Client: How does a binder cover a site that mixes greasy side chains with charges and exposed backbone? My target is a bacterial cupin domain-containing protein: MKIIQWNGAEFSPKEVKINVLIDNEKGKEIQILLAKDSVMKEHKAPFAIHVQVLSGKIWFEVEKEKFELNALDMISLEANVAHSLGGLENSIIRLSLNKSDSVQRVNAVLKKP

My starting design is a 75-residue minibinder: SLSREELIRLFFRESFEEYQKRQEDAREFAELLNRHMGGSPAEKQRRRQEFLQEFANNFLRNFQRDFREFLRALQ

Consultant: It has to bury the nonpolar patches while leaving polar groups access to partners or water. This binder lays two helices across the target's strands, loops and a helix. All structures and binding changes here are computed, not measured.

Client: Is the H36S variant a poorer binder than the starting design?

Consultant: No, it is predicted to be equivalent, so the start remains the current lead. In the binder's first helix, serine loses histidine's hydrogen bond to the target's V16 backbone but keeps the backbone-to-backbone bond with target I18. The histidine ring seems dispensable.

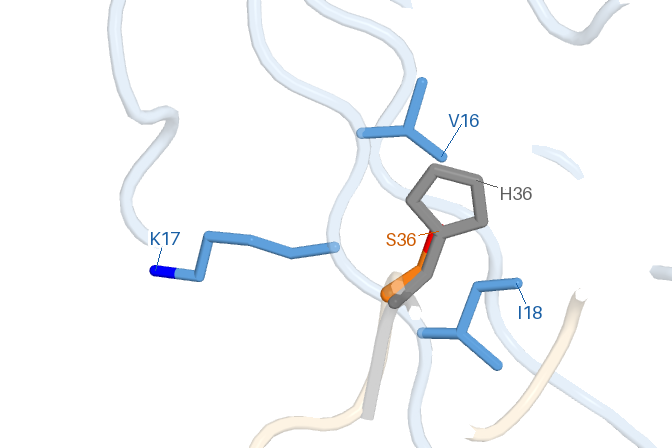
H36S beside target V16, K17 and I18, with the old side chain gray, the new one orange and target residues blue. Dashes in these pictures mark polar contacts in a single prediction; the text goes by what most predictions agree on, which may be fewer bonds.

Client: I'm deciding whether to order A26Y+H36W. Does it bind better or worse than the current lead?

Consultant: Far worse, by prediction. In the first helix, tyrosine adds target F47 to alanine's contact with P46, while tryptophan loses the hydrogen bonds to target V16 and I18. Binder F29 also leaves target H43 and L97. Crowding is plausible, but this pair cannot assign blame.

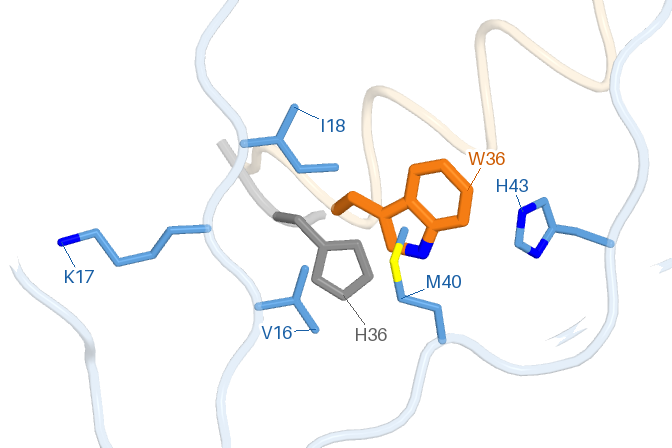
H36W with target V16, I18, M40 and H43.

Client: Would F11V+M37F raise or lower binding?

Consultant: Lower it sharply, the prediction says. In the first helix, F11 rests against target R105, V106 and V109, and M37 against target I18 and V20. The variant cannot be placed reliably, so its contacts offer no explanation.

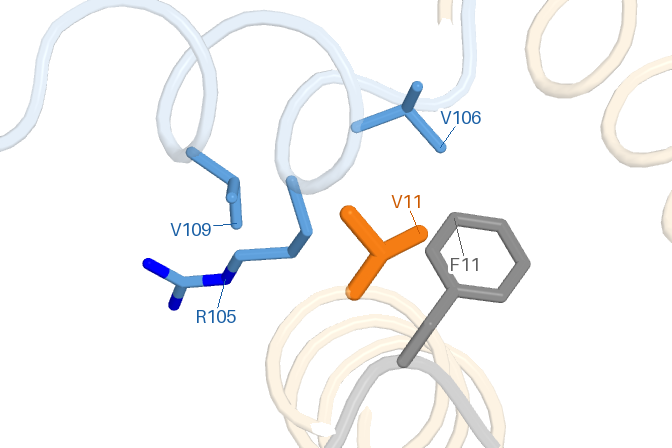
F11V with target R105, V106 and V109.

Client: Should I expect F29L+D66P to boost binding?

Consultant: No, expect a large decline. Binder F29 sits among target H43, A45, P46 and L97, while D66, in the second helix, pairs with target R105. No dependable pose emerges. Leucine may underfill the pocket, proline may disrupt the helix, or both.

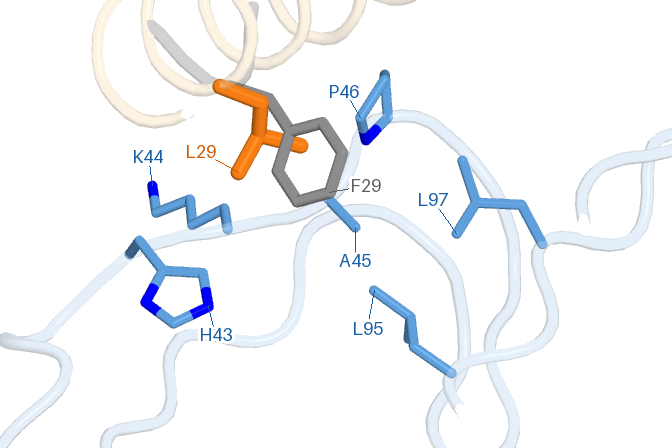
F29L, laid onto the earlier design's pose, with target H43, A45, P46 and L97.

Client: We're choosing designs to keep. Should N62A bind worse than the current lead?

Consultant: No, about the same in the prediction, so it is not adopted. This second-helix asparagine only grazes target D101 and R105. Alanine meets target V103 instead, while binder F11 shifts from target R105 and V106 to Q104, apparently an even trade.

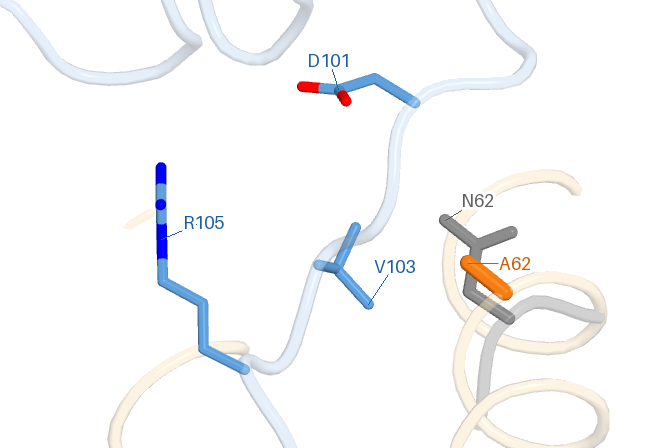
N62A with target D101, V103 and R105.

Client: True or false: E18F+L32Y weakens binding.

Consultant: True, predicted binding is much weaker. In the first helix, E18 skims target R105, whereas phenylalanine finds no stable partner. Tyrosine keeps leucine's contacts with target M40 and H43 and bonds to the K41 backbone. However, binder F11 and F70 lose target R105 and V109 respectively, which may outweigh that bond.

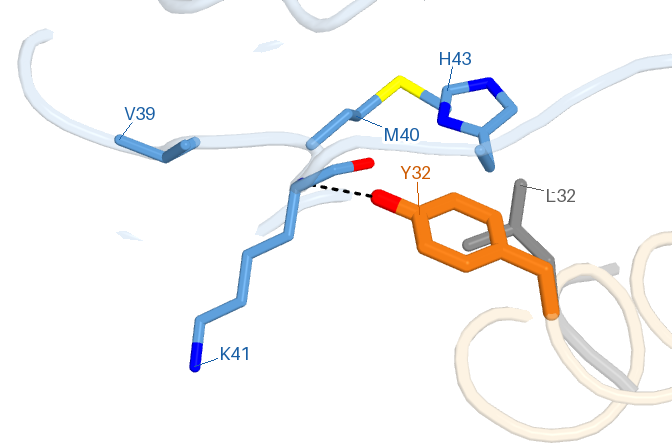
L32Y with target M40, K41 and H43.

Client: Is H36W alone a poorer binder than the current lead?

Consultant: Yes, it is predicted to be poorer. Tryptophan reaches target M40 but gives up the hydrogen bonds to V16 and I18. Since serine keeps the I18 bond without penalty, losing it is a likely cost. The steeper fall with A26Y+H36W suggests that tyrosine adds harm there.

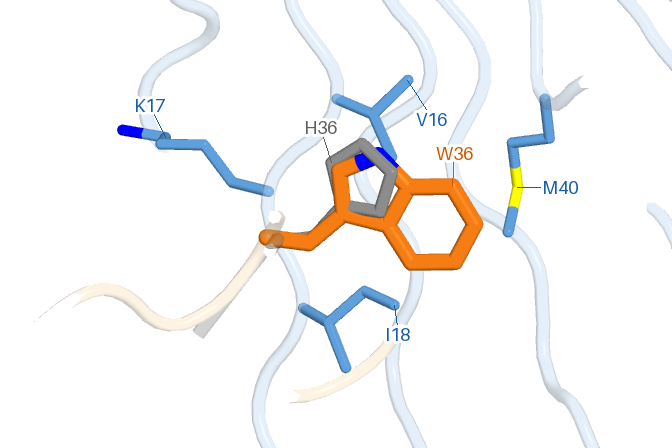
H36W with target V16, I18 and M40.

Client: If I order K21E+H36G, do I get better or worse binding?

Consultant: Better, as modelled, and it becomes the current lead. Glycine preserves the backbone bond to target I18, and binder L33 gains target I30, perhaps because the helix settles closer. Binder K21 has no lasting contact, while glutamate brushes target K44 and N80 and may suit that lysine's charge. Either replacement could be responsible.

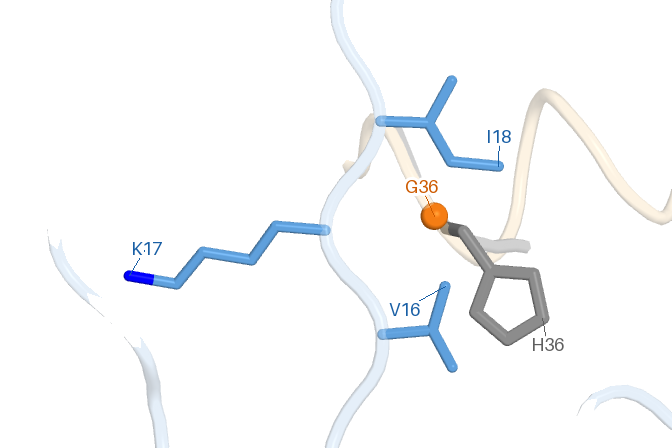
H36G with target V16, K17 and I18.

Client: Relative to that lead, would D25E+L32T raise or lower binding?

Consultant: Neither; predicted binding is about unchanged, and the lead stands. The longer glutamate exchanges a hydrogen bond to target N80 for a salt bridge with K44. The smaller threonine keeps target H43 but loses M40. These effects may cancel.

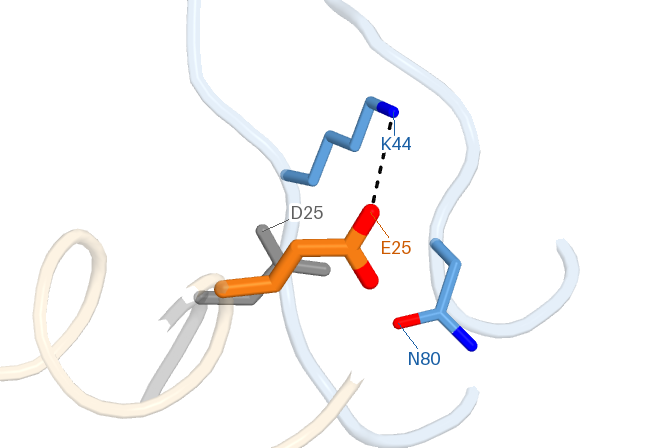
D25E with target K44 and N80.

Client: Should I expect a boost from M37L+E69L?

Consultant: No, expect a decline. Branched leucine at 37 keeps target I18 but loses V20, and binder L33 loses target I30. Position 69, previously unengaged in the second helix, now touches target V103. Methionine's reach may matter more, though neither replacement is isolated.

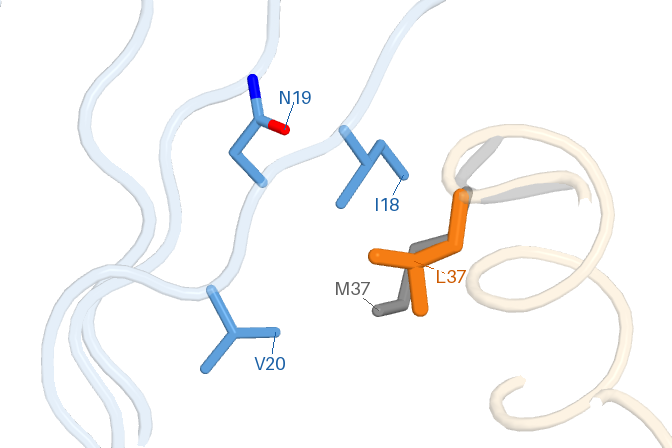
M37L with target I18, N19 and V20.

Client: For our shortlist, should F11Y+F29I bind worse than the current lead?

Consultant: Yes, far worse by prediction, with no trustworthy pose to interpret. Tyrosine adds a hydroxyl near the target's nonpolar helix face, and isoleucine removes the ring beside target P46. Either could spoil the fit.

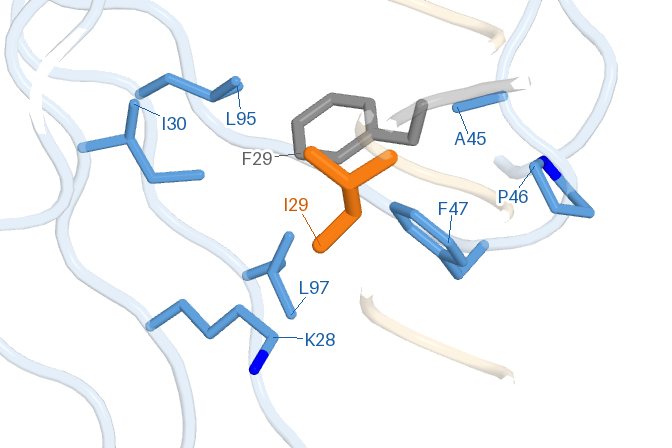
F29I with target A45, P46, L95 and L97.

Client: True or false: E14I+E28G makes a weaker binder.

Consultant: False, it is predicted to be stronger and becomes the current lead. Both sit in the first helix. Isoleucine gives up the salt bridge to target K112 but stays against V109, a natural nonpolar partner. Glycine removes a glutamate lying near target E42 and H43, possibly easing repulsion from E42. The credit cannot be divided.

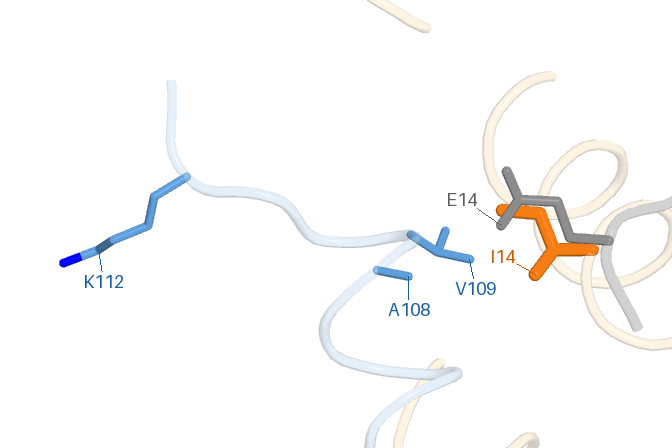
E14I with target A108, V109 and K112.

Client: Is the N58A variant a poorer binder than this lead?

Consultant: No, it is computed to be better, and it is carried forward. The second-helix asparagine touches target K99 and bonds to its backbone; alanine lies against target F47 instead. Binder F29 gains target L95, and binder F51 trades target F47 for L97. A small methyl group may let this nonpolar cluster fit more snugly.

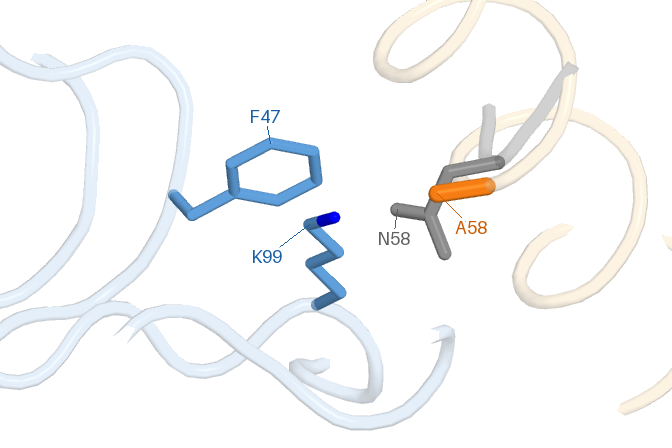
N58A with target F47 and K99.

Client: I'm weighing an order of R22Y. Better or worse than the current lead?

Consultant: Worse; predicted binding drops steeply. This first-helix arginine bonds to the backbone of target P46 and S102, touches A79 and forms a salt bridge with D101. Tyrosine merely leans on target P46 and F47. Its ring apparently cannot replace a charged group that donates hydrogen bonds in several directions.

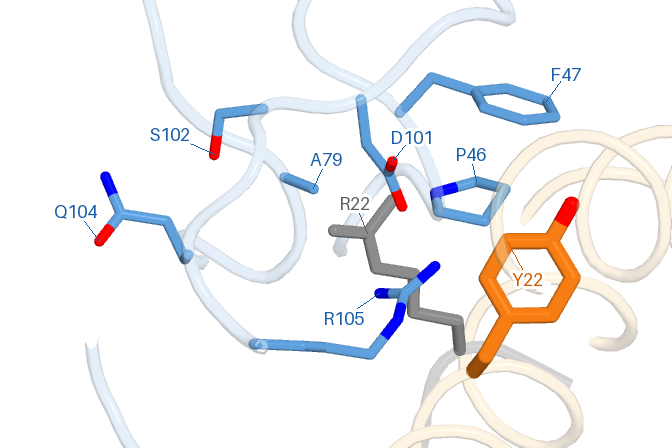
R22Y with target P46, F47, A79, D101 and S102.

Client: Would L32M be expected to raise or lower binding?

Consultant: Neither; expect little change, so leucine stays. Methionine covers the same target residues, M40 and H43, as suits a nonpolar side chain of similar size.

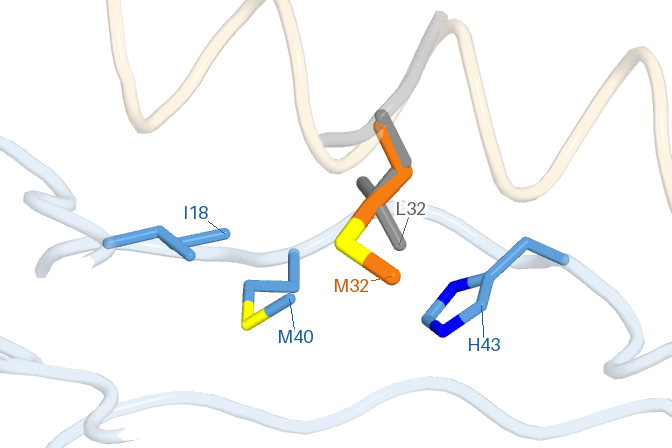
L32M with target I18, M40 and H43.

Client: Should I expect E18R+F59Y to boost binding?

Consultant: No, expect no real change. Arginine swaps the salt bridge with target R105 for a hydrogen bond to the V103 backbone. In the second helix, tyrosine touches target V103 as phenylalanine does. The lead stays.

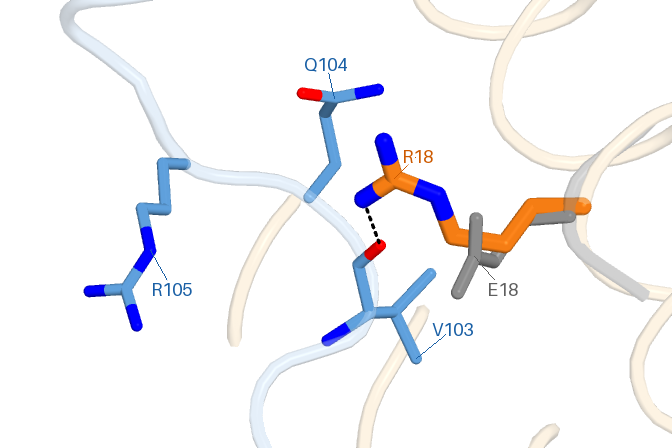
E18R with target V103, Q104 and R105.

Client: Which design is best overall?

Consultant: The one carrying E14I+K21E+E28G+H36G+N58A. It is predicted to bind far better than the start, with a confidently modelled interface. Its sequence is: SLSREELIRLFFRISFEEYQERQEDARGFAELLNRGMGGSPAEKQRRRQEFLQEFANAFLRNFQRDFREFLRALQ

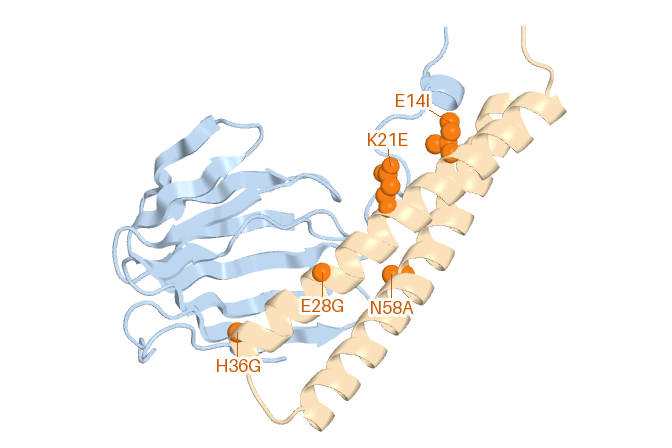
The final complex, with the target pale blue, the binder pale orange and side chains that differ from the start as orange spheres.

Client: So what does this target want from a binder?

Consultant: The predictions favor a nonpolar core, with binder F29, F51 and F55 gathered around target P46, F47, L95 and L97, and small alanines alongside at 26 and 58. Binder L33 and M37 cover the target's I18 strand, while binder L7, L10 and F70 cover its helix around V109.

Among polar contacts, they favor arginine at binder 22, tying target P46 to D101 and S102. Binder E21 ends up paired with target R105, and binder E54 with target K28 and K99. Binder position 36 should preserve its backbone bond to target I18, as glycine, serine and histidine do, and position 32 accepts leucine or methionine.

They argue against tryptophan at 36 and tyrosine at 22, and probably tyrosine at 26. Replacing binder F11, F29 or M37, introducing E18F+L32Y, or putting proline in the second helix also looks risky, though that evidence comes only from paired replacements.